Client: The target is a DUF924 domain-containing protein from Gammaproteobacteria: MILLDQFTRNIHRNTPKSFAGDAQALALALQAVDSGADRQLPEVARVFMYLPLEHAEDPAMQQRSVAAFEALLESTTDAELRDYLAGTLDYAHRHQAVIARFCRFPHRNHILGRASTAEEAEYLAQPGSGF

The starting nanobody, numbered sequentially along its chain, is: QVQLQESGGGLVQAGGSLRLSCAASGTDFTIRLAGWYRQAPGKERELVASITSGDRTNYADSVKGRFTISRDNAKNTVYLQMNSLKPEDTAVYYCAVLIIDFDDGGQEYDYWGQGTQVTVSS

Here is the predicted structure of the unmutated complex.
């Protein structure tokens, strides 16, 4: 799978700072989804492939993320895997909601050197605000 | 911050066995999904085994019956037991995990190991 090879070259990810995904990883995810190549992957590999969409600070990519995880869940028949994927889809919805509200992920502001707005600071102060 | 440490690779004769380990360390995280990928020379990286937080396992057809993925939640470690190894199993093996990091708002992140070489001689 050419797409997984590109992920490999971009992903020494022994760090927690891989936000929104690498631009290359996002481009590969979009190419796979647009061509249908993602549907040839095992379900778990599709989860790894779609994360760049989920992590993008872009409303259009968030729509693509939710749609991709919805299709993955619908096409999966194993009950235990469906339970896992339902949780994964919930995370995709939660990410989309944050981007719809703030157009970015406020919890990344500190690491990216971005000043938080007053609304973002209020959001970050609340328990459970991270998702 | 979460870090992965892979071990267990090496050289083995055909028919032999190896056990790969991938230990995740850090503060306040949970592993939701783990997998082992491999990449042979001149080939694309492929997922060979995965395990969910509910212990659902899946295997590539090429390794079914020979490889077993497992995990030890107390140690945050994922294992790949590889039995009846064949020369075509020769590859760099990468651990991949999806982790909920509670220090970063509970987002899921993928972490990948540096890879460990497995060489199966005929």
């Amino acid at each position: 799978m050419i797409l997984l090879d590109q992920f490999t070259r971009n992903i020494h990810r022994n760090t927690p700072k891989s936000f929104a995904g690498d631009a290359q990883a996002l481009a590969l995810a979009l190419q796979a989804v647009d061509s249908g190549a993602d549907r040839q992957l095992p379900e778990v590999a599709r989860v790894f492939m779609y994360l760049p969409l989920e992590h993008a600070e872009d409303p259009a990519m968030q729509q693509r993320s939710v749609a991709a995880f919805e299709a993955l869940l619908e096409s999966t028949t194993d009950a235990e895997l469906r339970d896992y994927l339902a949780g994964t889809l919930d995370y995709a919805h939660r990410h989309q909601a944050v981007i719809a509200r703030f157009c970015r992920f406020p919890h990344r502001n500190h690491i990216l050197g971005r000043a938080s707005t007053a609304e973002e600071a209020e959001y970050l102060a609340q328990p459970g605000s991270g998702f | 911050q979460v870090q992965l440490q892979e071990s267990g690779g090496g050289l083995v004769q055909a028919g032999g066995s190896l056990r790969l380990s991938c230990a995740a360390s850090g503060t306040d995280f949970t592993i939701r999904l783990a997998g082992w990928y491999r990449q042979a020379p001149g080939k694309e990286r492929e997922l060979v085994a995965s395990i969910t937080s509910g212990d659902r396992t899946n295997y590539a057809d090429s390794v079914k019956g020979r490889f077993t993925i497992s995990r030890d939640n107390a140690k945050n470690t994922v294992y790949l037991q590889m039995n009846s190894l064949k020369p075509e199993d020769t590859a760099v093996y990468y651990c991949a995990v999806l982790i909920i990091d509670f220090d970063d708002g509970g987002q899921e992140y993928d972490y990948w190991g540096q890879g460990t070489q497995v060489t199966v001689s005929s």

Consultant: All structures and effects on binding here are predictions from modelled interfaces, not measurements.

Client: What does Glu108→Phe do? That CDR3 glutamate rests on target Tyr91 and makes a backbone hydrogen bond to His55, near the like-charged Glu54.

Consultant: The modelled interface deteriorates sharply, leaving no reliable pose. Phenylalanine removes the charge repulsion, but is probably too bulky or nonpolar here.

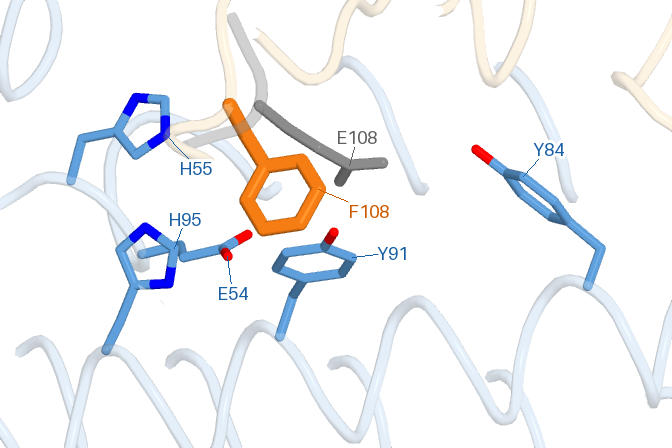
Glu108→Phe beside target Glu54, His55 and Tyr91, with the old side chain gray, the new one orange and the target blue. Each close-up shows one of several predicted models, with close polar atoms joined by dashes; some don't hold up in repeat predictions, and the text doesn't count them.

Client: And Asn58→Val/Ala96→Val? Asn58 in CDR2 grazes target Leu81, while Ala96 in CDR3 lies against Phe48.

Consultant: Predicted affinity is lower. Val58 reaches target Leu81 and Tyr84, but Val96 loses Phe48 and the nanobody shifts, costing its Arg32 a hydrogen bond to target Thr88. Position 96 may have little spare room.

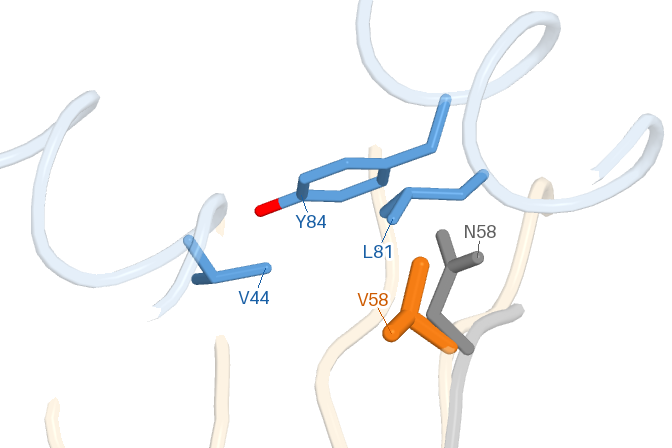
Asn58→Val with target Val44, Leu81 and Tyr84.

Client: Next is Gly106→Arg/Gln107→Thr/Tyr111→Phe, all in CDR3. Gly106 skims target Tyr91 and Phe131, Gln107 contacts target His107 and Phe131, and Tyr111 meets Arg13.

Consultant: This is a far poorer predicted binder, with no settled placement. Arginine might crowd a turn that needs glycine, though the edits cannot be separated.

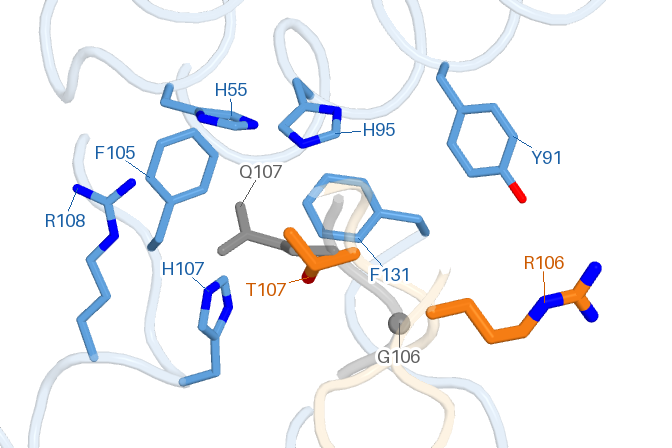
Gly106→Arg/Gln107→Thr near target Tyr91, His107 and Phe131.

Client: What about Leu33→Tyr/Asp110→Ser/Tyr111→Leu? Leu33 in CDR1 nestles among target Val44, Val47, Phe48 and Tyr84; Asp110 touches Phe48 and Leu51, and Tyr111 touches Arg13.

Consultant: The modelled interaction gets much weaker, and its geometry is uncertain. Tyrosine may fit that hydrophobic patch less well than leucine.

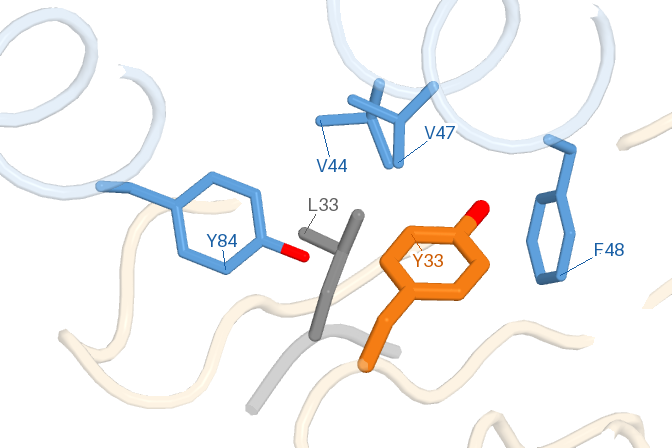
Leu33→Tyr among target Val44, Val47, Phe48 and Tyr84.

Client: How does Leu33→Asp/Asp110→Leu fare, replacing two of those same residues?

Consultant: Predicted affinity is far lower, without a dependable pose. Burying a charge among nonpolar side chains is a likely cost, although Leu110 may contribute.

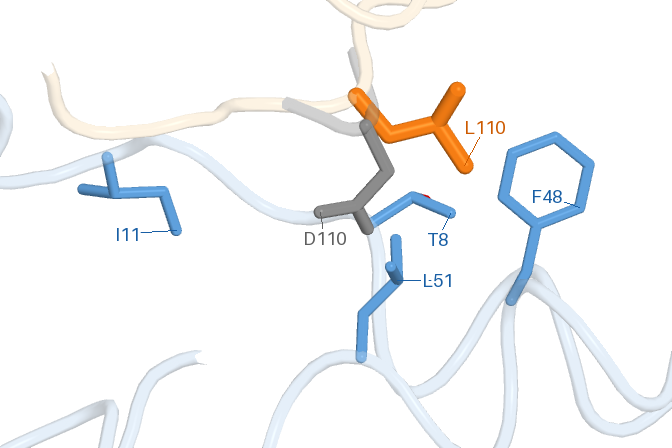
Asp110→Leu near target Phe48 and Leu51.

Client: Then Gln107→Asn/Glu108→Asp shortens the residues facing target His107, Phe131, His55 and Tyr91.

Consultant: The modelled interface improves, and this becomes the parent sequence. Both new side chains hydrogen-bond to target His95. Asn107 gives up His107 but keeps Phe131, and Asp108 retains the glutamate's contacts. Shorter polar groups seem better matched to His95.

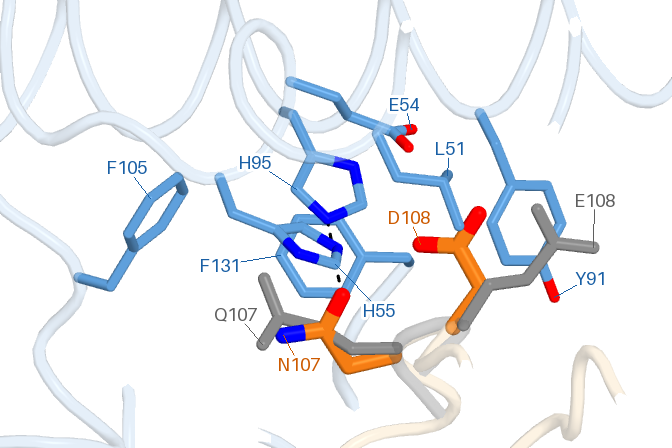
Gln107→Asn/Glu108→Asp with target His55, Tyr91, His95 and Phe131.

Client: What happens with Ser50→Ala/Leu98→Arg? Ser50 in CDR2 touches target Val44, and Leu98 in CDR3 sits against the Phe48 and Leu51 patch.

Consultant: The modelled interaction gets far weaker, and no convincing complex forms. A long, charged arginine probably suits that oily surface badly.

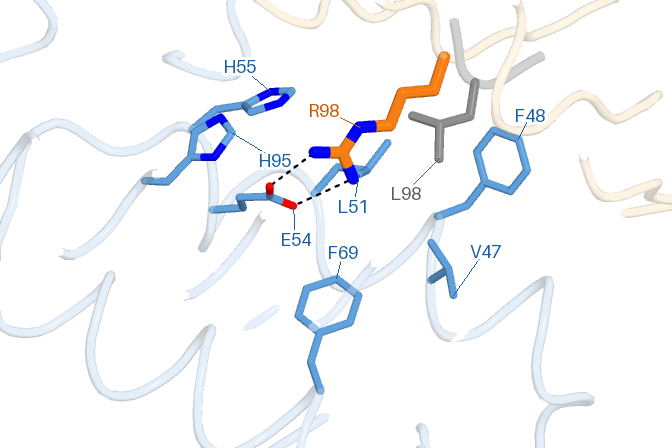
Leu98→Arg near target Phe48, Leu51 and Glu54.

Client: And Gly105→His alone? This CDR3 glycine shares a backbone hydrogen bond with target Phe131.

Consultant: It is a better predicted binder, so His105 joins the parent sequence. It only brushes target Leu124, Ser129 and Phe131, while binder Arg56 and Trp112 gain contacts with target Asp78 and Asn10. These light contacts don't clearly explain the gain.

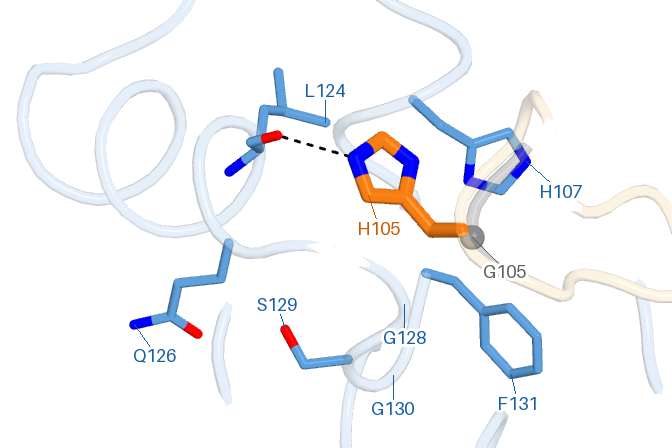
Gly105→His beside target Leu124, Ser129 and Phe131.

Client: Now Asp104→Gln/His105→Asn/Asp110→Trp. Asp104 leans on target His107, His105 has those light contacts, and Asp110 now forms a salt bridge with Arg9 beside Phe48 and Leu51.

Consultant: The modelled interface deteriorates greatly, and the pose becomes unreliable. Tryptophan may simply be too large at 110.

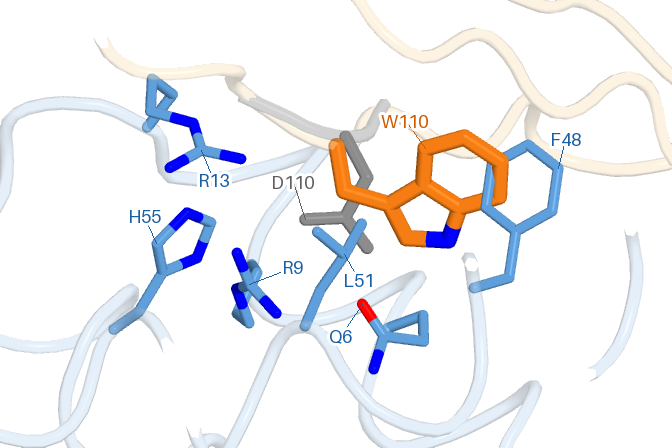
Asp110→Trp near target Arg9, Phe48 and Leu51.

Client: What of Leu98→Val/Asp108→Thr? Leu98 touches target Leu51; Asp108 hydrogen-bonds to His55 and His95 and rests on Tyr91.

Consultant: Predicted affinity is much lower, with no trustworthy arrangement. Threonine probably cannot replace the carboxylate between the histidines, and valine may fall short.

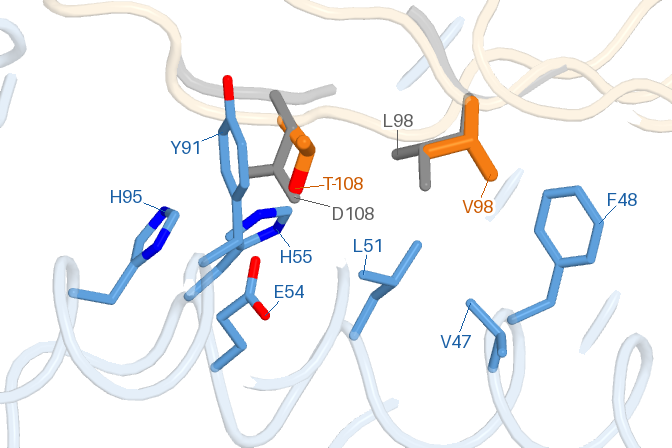
Leu98→Val/Asp108→Thr with target Leu51, His55 and His95.

Client: His105→Gly/Asp108→Glu restores two starting residues, by target Phe131 and between those histidines. What follows?

Consultant: A far poorer predicted binder. Gly105 makes only faint contacts, and Glu108 loses Tyr91 and the side-chain hydrogen bonds to target His55 and His95. Binder Gly106 also loses its backbone bond to Tyr91. Aspartate's shorter reach appears to help seat the loop.

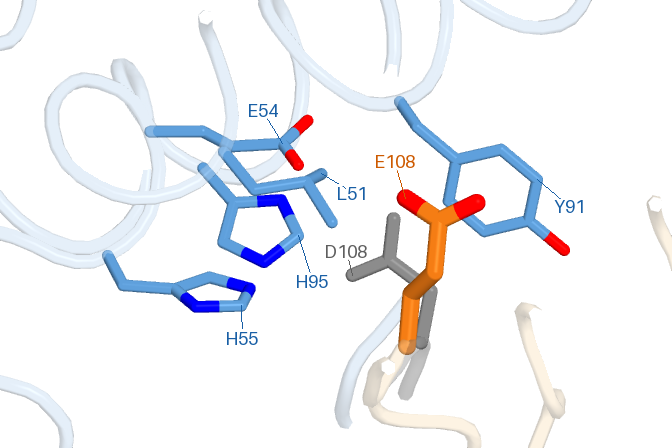
Asp108→Glu with target His55, Tyr91 and His95.

Client: And His105→Ser/Tyr111→Ile? His105 skims target Leu124, Ser129 and Phe131, while Tyr111 lies against Asn10 and Arg13.

Consultant: The modelled interaction gets much weaker and lacks a clear pose. Both positions lose a ring, but which loss matters is unresolved.

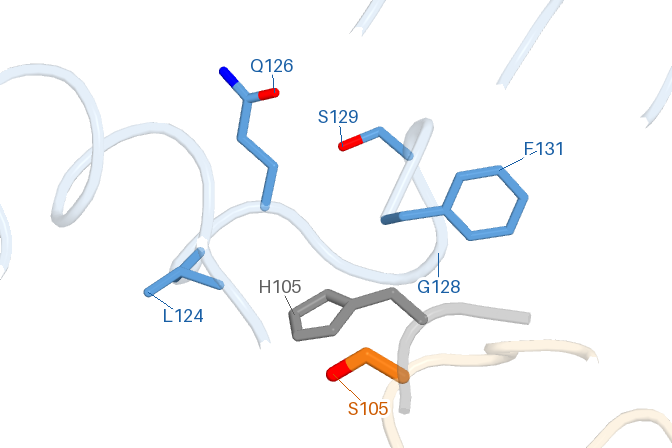
His105→Ser near target Leu124, Ser129 and Phe131.

Client: How about Gly106→Val/Asp110→His? Gly106 has its backbone bond to target Tyr91, and Asp110 pairs with Arg9.

Consultant: Predicted affinity is far lower, and no placement is credible. Branched valine may strain the turn, or histidine may crowd position 110.

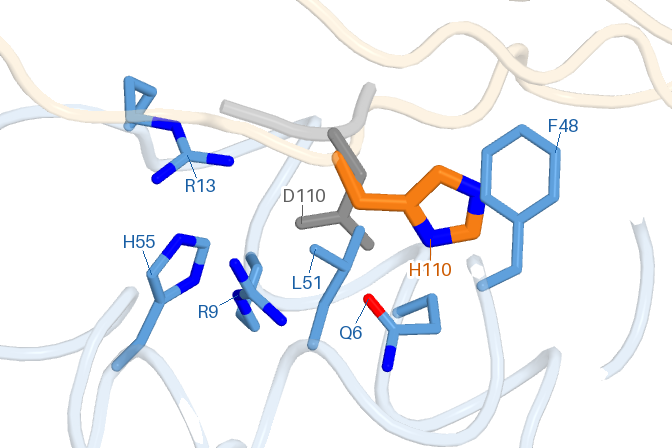
Asp110→His near target Arg9, Phe48 and Leu51.

Client: In CDR2 comes Arg56→Ser/Asn58→Tyr. Arg56 forms a salt bridge with target Asp78 and touches Glu80; Asn58 has no lasting contact.

Consultant: The modelled interaction gets stronger, and both edits enter the parent sequence. Ser56 makes only glancing contacts and binder Leu33 loses target Tyr84, but Tyr58 and framework Leu47 now press on target Pro42. Aromatic packing against proline plausibly outweighs the lost salt bridge.

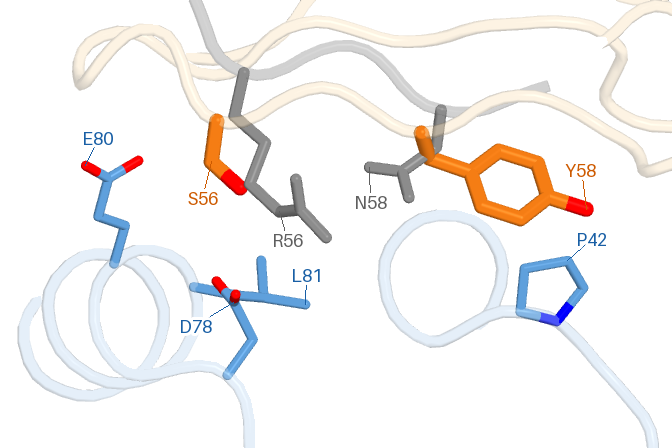
Arg56→Ser/Asn58→Tyr with target Pro42, Asp78 and Glu80.

Client: What does Arg32→Leu/Ile100→Leu/Asn107→Ser do? Arg32 in CDR1 hydrogen-bonds to target Thr88 and the Tyr84 backbone, Ile100 rests on Tyr91, and Asn107 bonds to His95.

Consultant: The modelled interface deteriorates severely, leaving the pose undefined. Leucine cannot supply arginine's side-chain hydrogen bonds, which may be part of the cause.

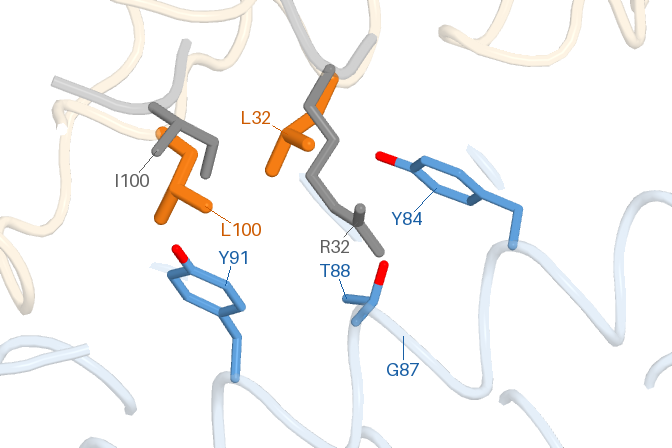
Arg32→Leu/Ile100→Leu near target Tyr84, Thr88 and Tyr91.

Client: And Leu98→Ile/Asn107→Asp/Asp110→Ala? Leu98 touches target Leu51, Asn107 contacts His95 and Phe131, and Asp110 pairs with Arg9.

Consultant: Predicted affinity is higher, making this the parent sequence. Ile98 meets target Phe48, and Ala110 surrenders the salt bridge. Asp107 keeps the asparagine's contacts and adds a hydrogen bond to target His107 and a salt bridge to target Arg108. That network may offset nearby Glu54 and binder Asp108's lost bond to His95, though no edit is isolated.

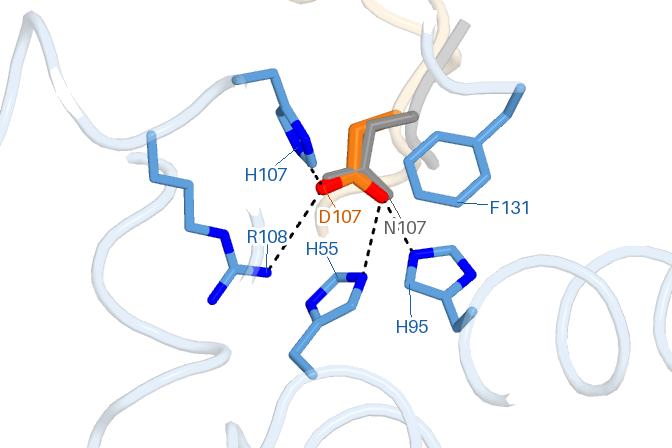
Asn107→Asp with target His95, His107, Arg108 and Phe131.

Client: What about Leu33→Tyr/Tyr58→Val? Leu33 contacts target Val44, Val47, Phe48 and Tyr84, and Tyr58 covers Pro42.

Consultant: The modelled interaction gets weaker. Tyr33 keeps most of the patch but loses Val47, while Val58 no longer holds any target residue. Both probably fit less snugly.

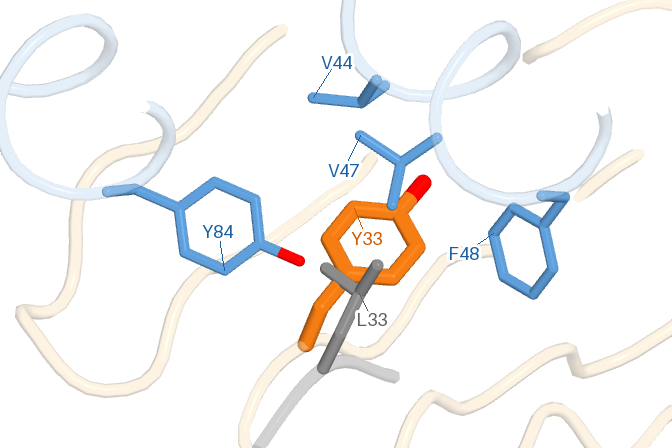
Leu33→Tyr among target Val44, Val47, Phe48 and Tyr84.

Client: Which design is best overall?

Consultant: The one from the Leu98→Ile/Asn107→Asp/Asp110→Ala step, which also carries Ser56, Tyr58, His105 and Asp108. It is a far better predicted binder than the start, with a confidently modelled interface: QVQLQESGGGLVQAGGSLRLSCAASGTDFTIRLAGWYRQAPGKERELVASITSGDSTYYADSVKGRFTISRDNAKNTVYLQMNSLKPEDTAVYYCAVIIIDFDDHGDDYAYWGQGTQVTVSS

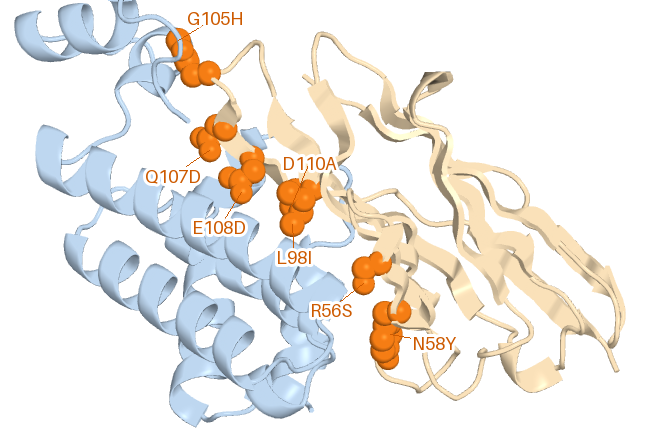
The final complex, with the target pale blue, the binder pale orange and side chains that differ from the start as orange spheres.

Client: So what does this target want from a binder?

Consultant: The predictions favor compact hydrophobic residues against target Val44, Val47 and Phe48, supplied by binder Leu33, Ala96 and Ile98, with framework Tyr37, Leu47 and Trp112 alongside. They also favor an aromatic at binder 58 over target Pro42, and retain Arg32 bonding to target Tyr84 and Thr88.

In CDR3, they favor short carboxylates at 107 and 108, facing target His55, His95, His107 and Arg108. Binder His105 lies by target Phe131, and Gly106 and Ile100 meet target Tyr91. The salt bridges from binder 56 and 110 appear dispensable.

Avoid phenylalanine or a longer acid at 108, charges at 33 or 98, bulk at 96, 106 or 110, and losing Tyr111. Most of these warnings come from combined edits, so they remain inferences.